# Designing an antibody Fv against bacterial translation initiation factor IF-1

The target is bacterial translation initiation factor IF-1: MTEHELRTAKVVKNLPNQLFELELGGGKRVKAHLADEMKLKFTRLLPGEEVKVEISPYDPGRGRIISRL

The starting Fv, numbered sequentially along each chain: VH: EVQLVESGGGVVQPGRSLRLSCAASGFTFSSYDMHWVRQAPGKGLEWVAVISDNGGQTYYADSVKGRFTISRDNSKSTLYLQMNNLRAEDTAVYYCARNGMYYDSLGFPSSLIFDYWGQGTLVTVSS VL: QSVLTQPPSVSAAPGQKVTISCSGSSSNIGSFSVSWYQQLPGTAPKLLIYDNNKRPSGIPDRFSGSKSGTSATLGITGLQTGDEADYYCGTDDVNSVYEVFGGGTKLTVL

The predicted pose of the binder on its target:
């Protein structure tokens, strides 16, 4: 049984593959893509913005950005 | 059938330039991020550069940053690598590689996967 | 530099099984899925395994992959002489922009 981990993170920079480098609490980094709903809104994120991110239960270095905070 | 064909390699003196091309066919080129990966003779694989599907973002390995420029022309389905100020340590076979788009059952993208590679083009930098 | 560690070489007889290890850290194998590439002599690399244990179309099921903690393993059963190649693991790393590769393992089929 695997549950998704929801975290608050700051955007650090854009990465290839339409990913973003995010910083979690404690200085940990993850690479995350935009959730479909945010892609449909043509969301553009800037460094320093805060987001809510869902962490993959399979690859804890991957995330999905579900909203801007 | 996905095909990637590199060209433009050769023997050049240090400090000179070369431009590599990679002709793509058998898939929608403009939908994929594309990479260059190199392999020095008798050595392992070293990632070099990536360009996003629309060409808007580029990233480079530290060893080539400031000297190499990756670009693409989606209307010609062609990837390029402009290599300036070449050094002996740039001697390698240069591969064009496609960034596969794979997702798990929860919709998270898989790790970076190079699902198709060209046959490579040899660049030799020697005096 | 984040580097995945593979044994430089492995060997086994035709028909036998061999495993190739790929050892990393929490920043790479511990955080991301692993791919394996086969490079036959004089040829380009070819994707062999992705997502730790999945095979692309055309790759026979005698090739398998697994991951545990910060290590990944490629398994090859029913060895054939045509399996002599260099094998590379690759994965992402939280500290790197792009894929890190292992140093490669030369498989010799005796």

All structures and outcomes here are computed predictions, and none has been checked at the bench.

## Design 1: VL aspartate 93 to tryptophan

VL Asp93, in CDR-L3, hydrogen bonds through its backbone to the target's Lys31. With tryptophan here, the Fv is expected to be a much weaker binder, so the starting design stays.

The backbone bond survives, and the contacts don't explain the drop. Perhaps the loop cannot accommodate a large ring, or misses the negative charge.

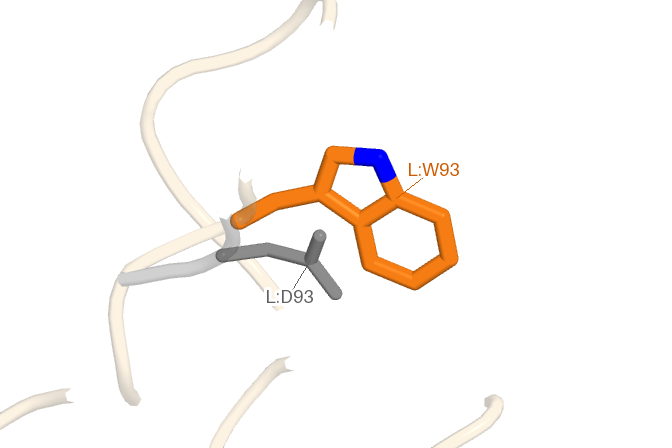
VL aspartate 93 to tryptophan, with no target residue near enough to draw; close-ups show old side chains in gray, new ones in orange and target residues in blue. Dashes in these pictures mark polar contacts in a single prediction; the description keeps to bonds found in a majority of the models.

## Design 2: VH aspartate 104 to isoleucine and phenylalanine 108 to serine

In CDR-H3, VH Asp104 only grazes the target's Ser56 and Tyr58, while VH Phe108 rests against Glu54, Ile55, Ser56, Gly63 and Arg64. The pair is expected to make a much weaker binder and is dropped.

No reliable pose emerges. Losing the ring's broad contact is a plausible cause, though the two changes can't be separated.

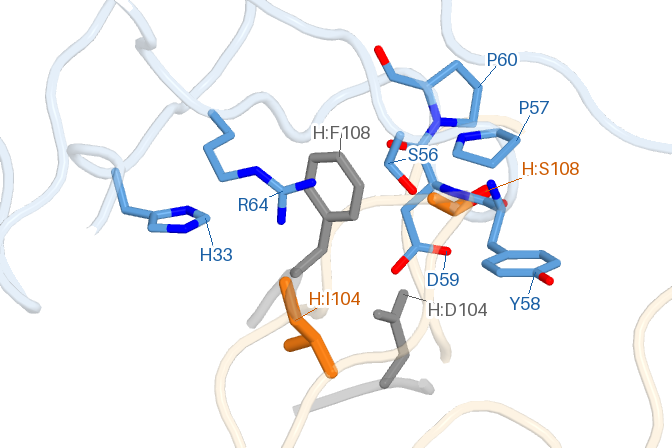
VH phenylalanine 108 to serine and aspartate 104 to isoleucine, overlaid on the earlier pose near target His33, Ser56 to Pro60 and Arg64.

## Design 3: VL valine 94 to isoleucine

VL Val94, in CDR-L3, just brushes the target's Arg29 and Lys31. The isoleucine version is expected to be a stronger binder and becomes the best design so far.

Ile94 lies against Arg29, Val30 and Lys31, and neighbouring VL Asn95 gains a hydrogen bond to Arg29. Arginine and lysine have greasy stems beneath their charged tips, and one extra carbon probably lets the side chain reach this surface.

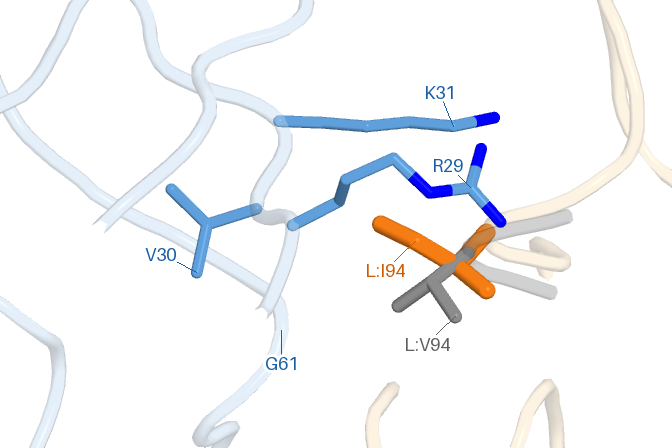
VL valine 94 to isoleucine beside target Arg29, Val30, Lys31 and Gly61.

## Design 4: VL aspartate 92 to histidine and serine 96 to aspartate

VL Asp92 forms salt bridges with the target's Lys31 and Arg62, and the backbone of VL Ser96 also bonds to Lys31. Against the best design so far, this one is expected to be a much weaker binder.

Its placement is uncertain. Histidine cannot replace an acid between two positive charges, which may matter, but Asp96 could contribute too.

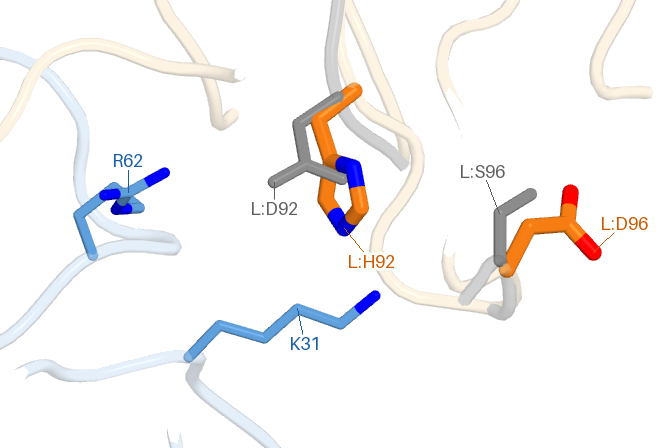
VL aspartate 92 to histidine and serine 96 to aspartate, with target Lys31 and Arg62.

## Design 5: VH aspartate 53 to tyrosine, VH phenylalanine 108 to methionine and VL isoleucine 94 to glutamate

VH Asp53, in CDR-H2, skims the target's Gln18. VH Phe108 covers the patch around Ser56 and Arg64, and VL Ile94 covers Arg29 to Lys31. A much weaker binder is expected, and none of these changes is kept.

Tyr53 meets Gln18, Met108 keeps most of the ring's partners, and Glu94 pairs with the target's Lys28. However, the packing at VL 94 and the VL Asn95 hydrogen bond disappear, and the new contacts may not repay that loss.

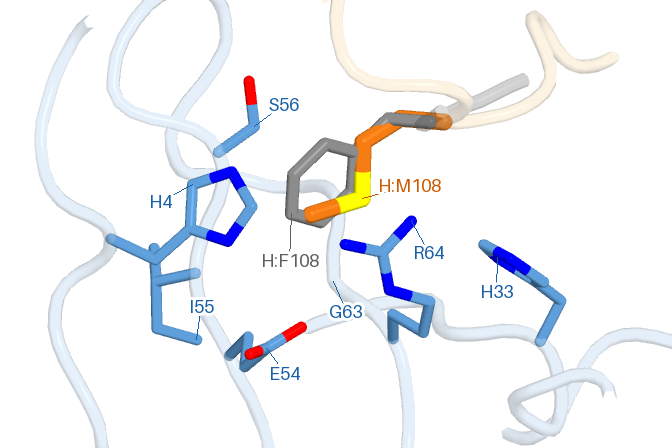
VH phenylalanine 108 to methionine among target His4, His33, Glu54 to Ser56, Gly63 and Arg64.

## Design 6: VH glycine 107 to valine and VL isoleucine 94 to tyrosine

The backbone of VH Gly107 hydrogen bonds to the target's Arg64, and VL Ile94 sits on Arg29 to Lys31. This design is expected to be a much weaker binder and is set aside.

It has no dependable pose. Valine may restrict a bend that glycine allows, or tyrosine may be too bulky.

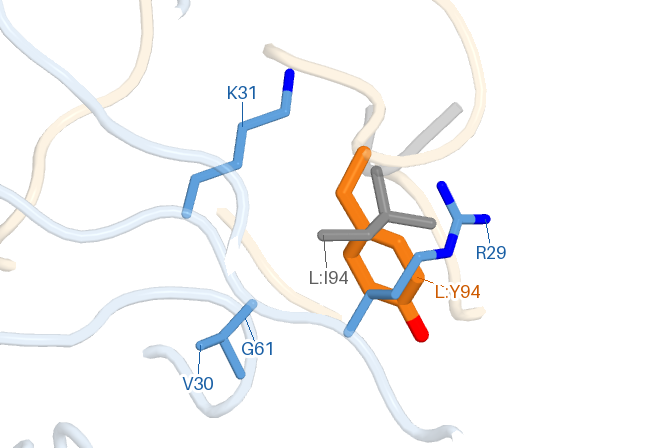
VL isoleucine 94 to tyrosine, overlaid on the earlier pose near target Arg29 to Lys31 and Gly61.

## Design 7: VH aspartate 33 to serine and VL serine 31 to lysine

VH Asp33, in CDR-H1, lightly touches the target's Asn17 and Gln18. VL Ser31, in CDR-L1, shares a backbone-to-backbone hydrogen bond with Gly61. Together the changes are expected to give a much weaker binder, and both are discarded.

The complex can't be placed with confidence. Lysine may be unwelcome near the target's basic residues, but either change could be responsible.

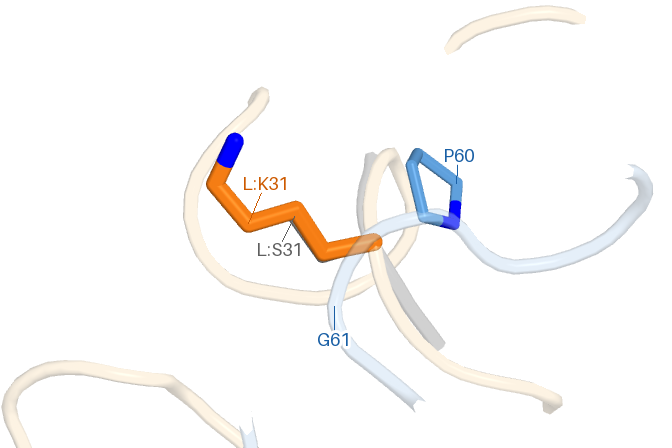
VL serine 31 to lysine next to target Pro60 and Gly61.

## Design 8: VH serine 105 to threonine, VL valine 97 to glutamine and VL tyrosine 98 to arginine

VH Ser105 grazes the target's Tyr58, VL Val97 leans on Pro16, and VL Tyr98 has no consistent partner. The result is expected to be a much weaker binder, leaving the best design so far unchanged.

Gln97 still meets Pro16, while Thr105 and Arg98 make no stable target contact. VH Asp104 loses Tyr58 and VL Ser96 loses its bond to Lys31, suggesting that both loops shift.

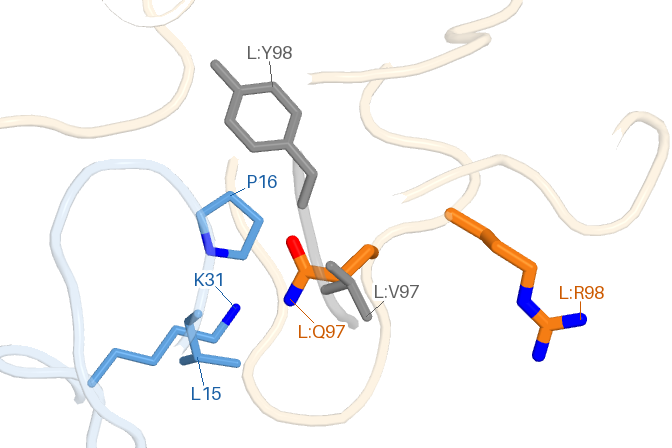
VL valine 97 to glutamine and tyrosine 98 to arginine, with target Leu15, Pro16 and Lys31.

## Design 9: VH leucine 106 to isoleucine and phenylalanine 108 to arginine

VH Leu106 contacts the target's His4, Pro57 and Tyr58, and its backbone bonds to Arg64, which VH Phe108 also touches. This pair is expected to yield a much weaker binder and goes no further.

No trustworthy pose is found. Arg108 would put a positive charge near the target's Arg64, though isoleucine's different branching might also disturb the loop.

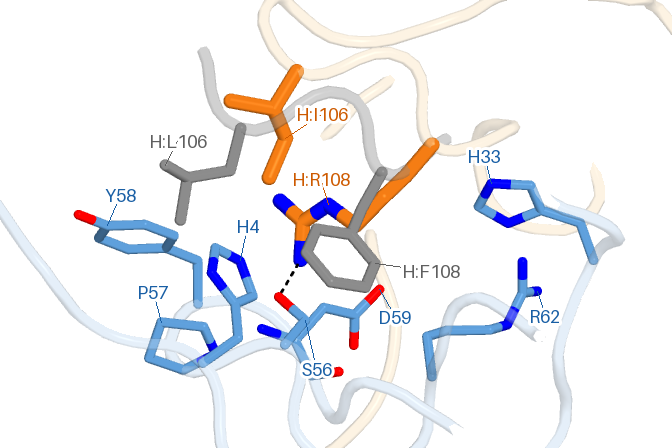
VH phenylalanine 108 to arginine and leucine 106 to isoleucine, with target His4, His33, Ser56 to Asp59 and Arg62.

## Design 10: VH leucine 106 to glycine, VL aspartate 92 to glutamate and VL isoleucine 94 to alanine

VH Leu106 and VL Ile94 pack against the target near Pro57 and Val30 respectively, while VL Asp92 pairs with Lys31 and Arg62. The combination is expected to be a much weaker binder and is not carried forward.

Glu92 keeps both salt bridges, but Gly106 retains only its backbone bond and Ala94 hardly reaches the target. Stripping two hydrophobic contacts is the likelier cause.

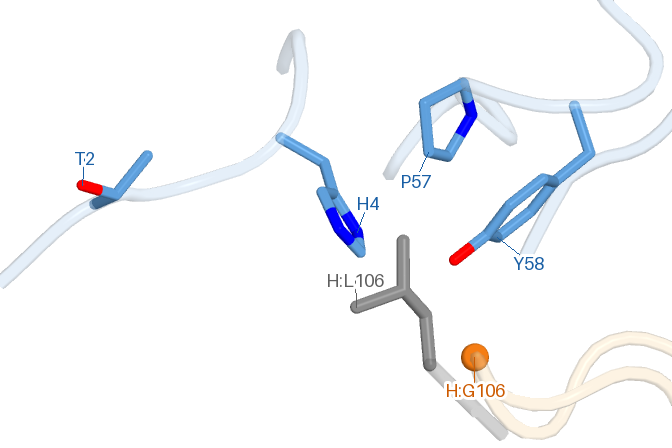
VH leucine 106 to glycine near target Thr2, His4, Pro57 and Tyr58.

## Design 11: VL phenylalanine 32 to serine

VL Phe32, in CDR-L1, nestles against the target's Lys31, Gly61 and Arg62. With serine, a much weaker binder is expected, so phenylalanine stays.

Ser32 only skims Asp59 and Arg62. VL Ser33 also loses its bond to Asp59, and VL Asp92 and Ile94 lose some packing. The ring seems to support its neighbours as well as fill space.

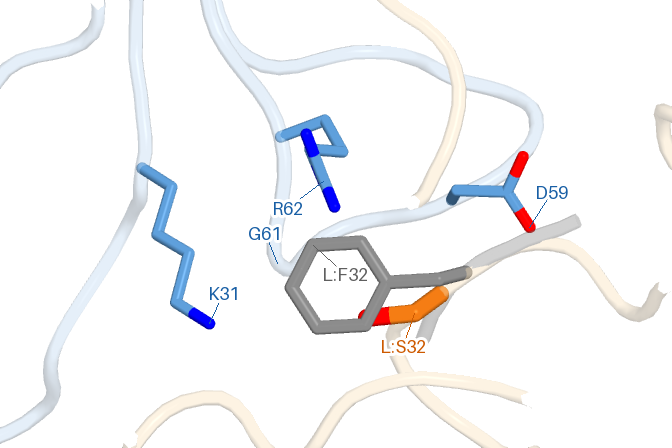
VL phenylalanine 32 to serine, with target Lys31, Asp59, Gly61 and Arg62.

## Design 12: VH aspartate 104 to arginine and serine 111 to threonine

VH Asp104 rests on the target's Tyr58, and VH Ser111, also in CDR-H3, brushes Arg62. This design is expected to be a stronger binder and takes over as the best design so far.

Arg104 keeps the Tyr58 contact and adds a salt bridge to Asp59, to which Thr111 hydrogen bonds. VH Ser105 now bonds to Tyr58, while VH Leu106 leaves Pro57 and Tyr58. Swapping an acid for a base near Asp59 makes electrostatic sense, but neither change is tried alone.

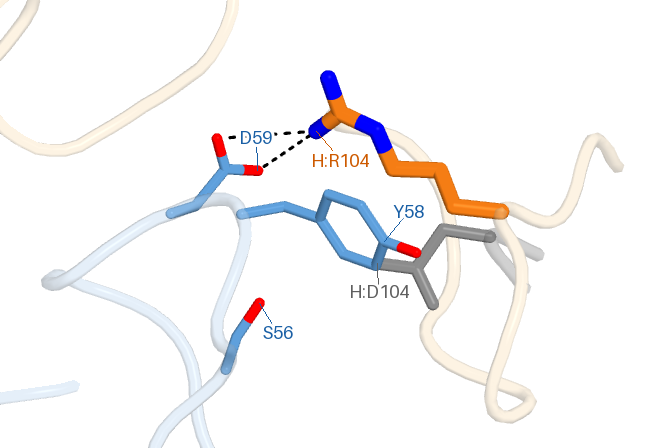
VH aspartate 104 to arginine beside target Ser56, Tyr58 and Asp59.

## Design 13: VL phenylalanine 32 to asparagine

The ring of VL Phe32 lies against the target's Lys31, Gly61 and Arg62. Asparagine is expected to make the Fv a much weaker binder and is not adopted.

The pose is unresolved. Like serine, this small polar side chain probably can't replace a broad hydrophobic face.

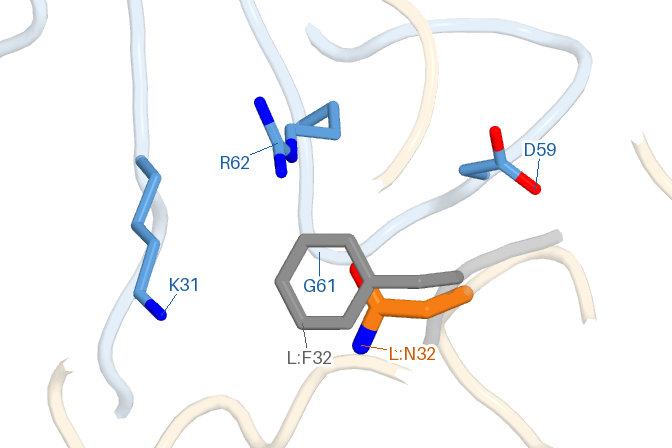
VL phenylalanine 32 to asparagine, with target Lys31, Asp59, Gly61 and Arg62.

## Design 14: VH asparagine 99 to histidine

VH Asn99, at the base of CDR-H3, hydrogen bonds to the target's Asn17. The histidine version is expected to be about as strong a binder, so asparagine remains.

His99 keeps the bond and adds packing against Asn17, while VL Phe32 loses touch with Arg62. Either polar side chain appears able to do this job.

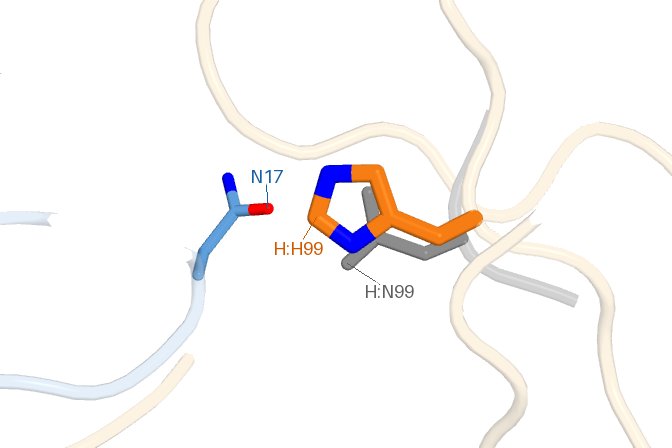
VH asparagine 99 to histidine next to target Asn17.

## Design 15: VL phenylalanine 32 to isoleucine

Here isoleucine replaces the VL ring that contacts the target's Lys31, Gly61 and Arg62. It is expected to give a weaker binder, and the best design so far stands.

Ile32 makes only glancing contacts, and VL Ile94 comes away from Val30 and Lys31. The penalty is smaller than with serine or asparagine, suggesting that hydrophobicity helps but the ring's size and flat shape matter too.

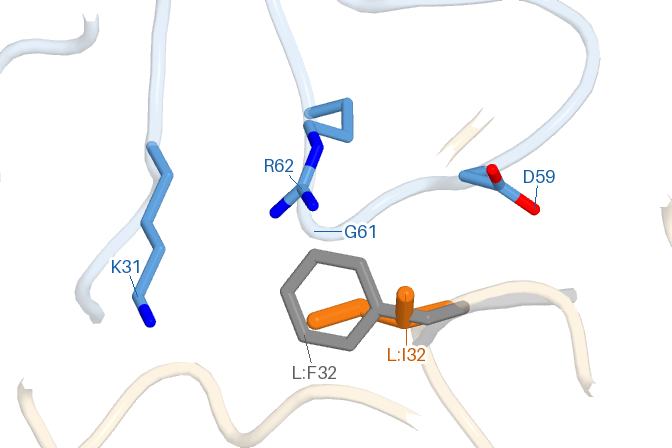
VL phenylalanine 32 to isoleucine, with target Lys31, Asp59, Gly61 and Arg62.

## Design 16: VH serine 105 to glycine and phenylalanine 108 to isoleucine

VH Ser105 hydrogen bonds to the target's Tyr58 through backbone and side chain, and VH Phe108 spans Glu54 to Pro57 and Arg64. A much weaker binder is expected from this pair, which is left behind.

No convincing pose appears. Glycine removes a hydroxyl and may loosen the loop, while isoleucine offers less surface than the ring; either could matter.

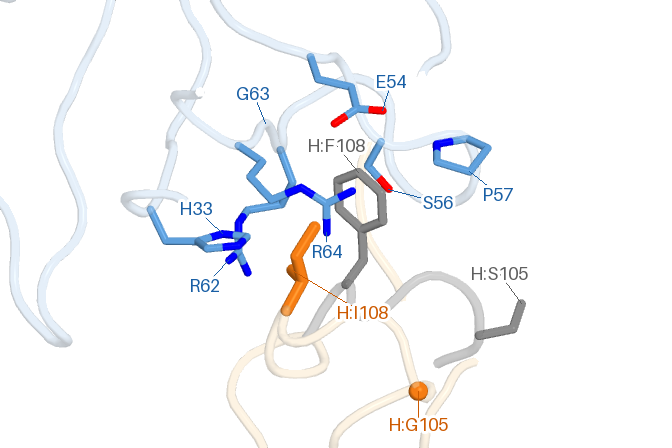
VH phenylalanine 108 to isoleucine and serine 105 to glycine, overlaid on the earlier pose near target His33, Glu54, Ser56, Pro57 and Arg62 to Arg64.

## Design 17: VH tyrosine 59 to phenylalanine, VH leucine 112 to histidine and VL aspartate 92 to glutamate

VH Tyr59, in CDR-H2, lies on the target's Leu15 and Pro16 and bonds to the Leu15 backbone. VH Leu112 touches Asn17, and VL Asp92 now pairs only with Lys31. The trio is expected to be a stronger binder and becomes the best design so far.

Phe59 gives up the hydrogen bond but covers Asn14 to Pro16. His112 bonds to Arg62, and the longer Glu92 reaches both Lys31 and Arg62. VH Thr111 trades Asp59 for Arg62, and VH Asp33 bonds to Asn17. Better engagement of Arg62 may explain the gain, though no single change can be credited.

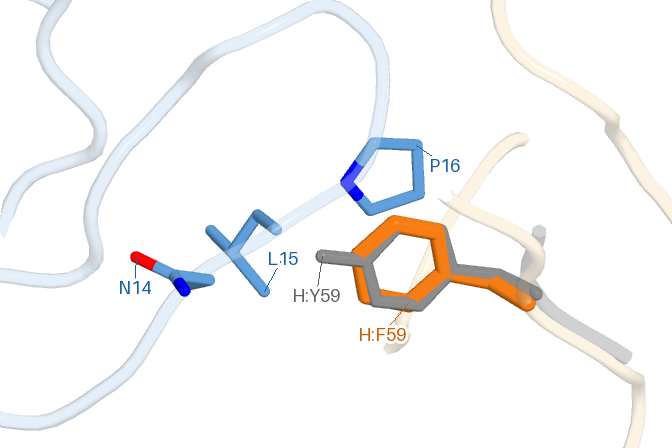
VH tyrosine 59 to phenylalanine against target Asn14, Leu15 and Pro16.

## Design 18: VL isoleucine 94 to leucine and serine 96 to aspartate

VL Ile94 covers the target's Arg29 to Lys31, and the backbone of VL Ser96 bonds to Lys31. This design is expected to be a much weaker binder, so neither change is kept.

Leu94 makes a backbone bond to Arg29 but loses the packing, and Asp96 scarcely touches Lys31. Isoleucine's branching may fit better, although Asp96, also present in design 4, could be the cause.

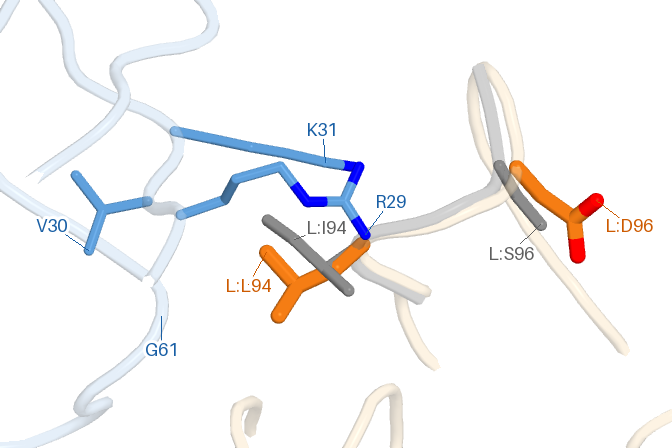
VL isoleucine 94 to leucine and serine 96 to aspartate, with target Arg29 to Lys31 and Gly61.

## The final design

Design 17 is the best overall, with a confidently modelled interface, and is expected to be a much stronger binder than the starting Fv. It carries Phe59, Arg104, Thr111 and His112 in VH, and Glu92 and Ile94 in VL.

Its sequence: VH: EVQLVESGGGVVQPGRSLRLSCAASGFTFSSYDMHWVRQAPGKGLEWVAVISDNGGQTFYADSVKGRFTISRDNSKSTLYLQMNNLRAEDTAVYYCARNGMYYRSLGFPSTHIFDYWGQGTLVTVSS VL: QSVLTQPPSVSAAPGQKVTISCSGSSSNIGSFSVSWYQQLPGTAPKLLIYDNNKRPSGIPDRFSGSKSGTSATLGITGLQTGDEADYYCGTEDINSVYEVFGGGTKLTVL

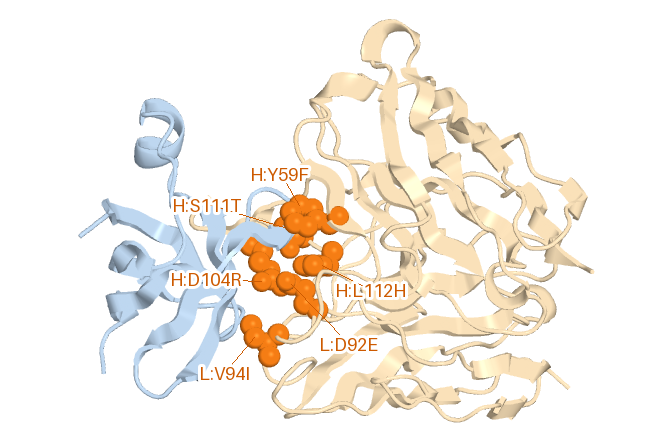
The final complex, with the target in pale blue, the Fv in pale orange and side chains that differ from the start as orange spheres.

## What IF-1 wants from a binder

Around the target's Arg29 to Lys31 and Arg62, the predictions favor an aromatic ring at VL 32, isoleucine at VL 94 and an acid at VL 92. Single changes support the first two directly.

Along the target's Ser56 to Asp59 and Arg62 to Arg64, they favor VH Phe108 for packing, Arg104 opposite Asp59, Ser105 bonding to Tyr58, and Thr111 and His112 beside Arg62. This evidence comes from combined changes, so individual roles are less certain. At the target's Asn14 to Asn17, the favored arrangement has hydrophobic VH Phe59 and VL Val97 against Pro16, with asparagine or histidine at VH 99 bonding to Asn17.

The predictions argue against shrinking VL Phe32 or putting tryptophan at VL 93. More tentatively, they disfavor replacing VH Phe108 or VL Ile94, or placing aspartate at VL 96, since every design that does so is expected to be a much weaker binder.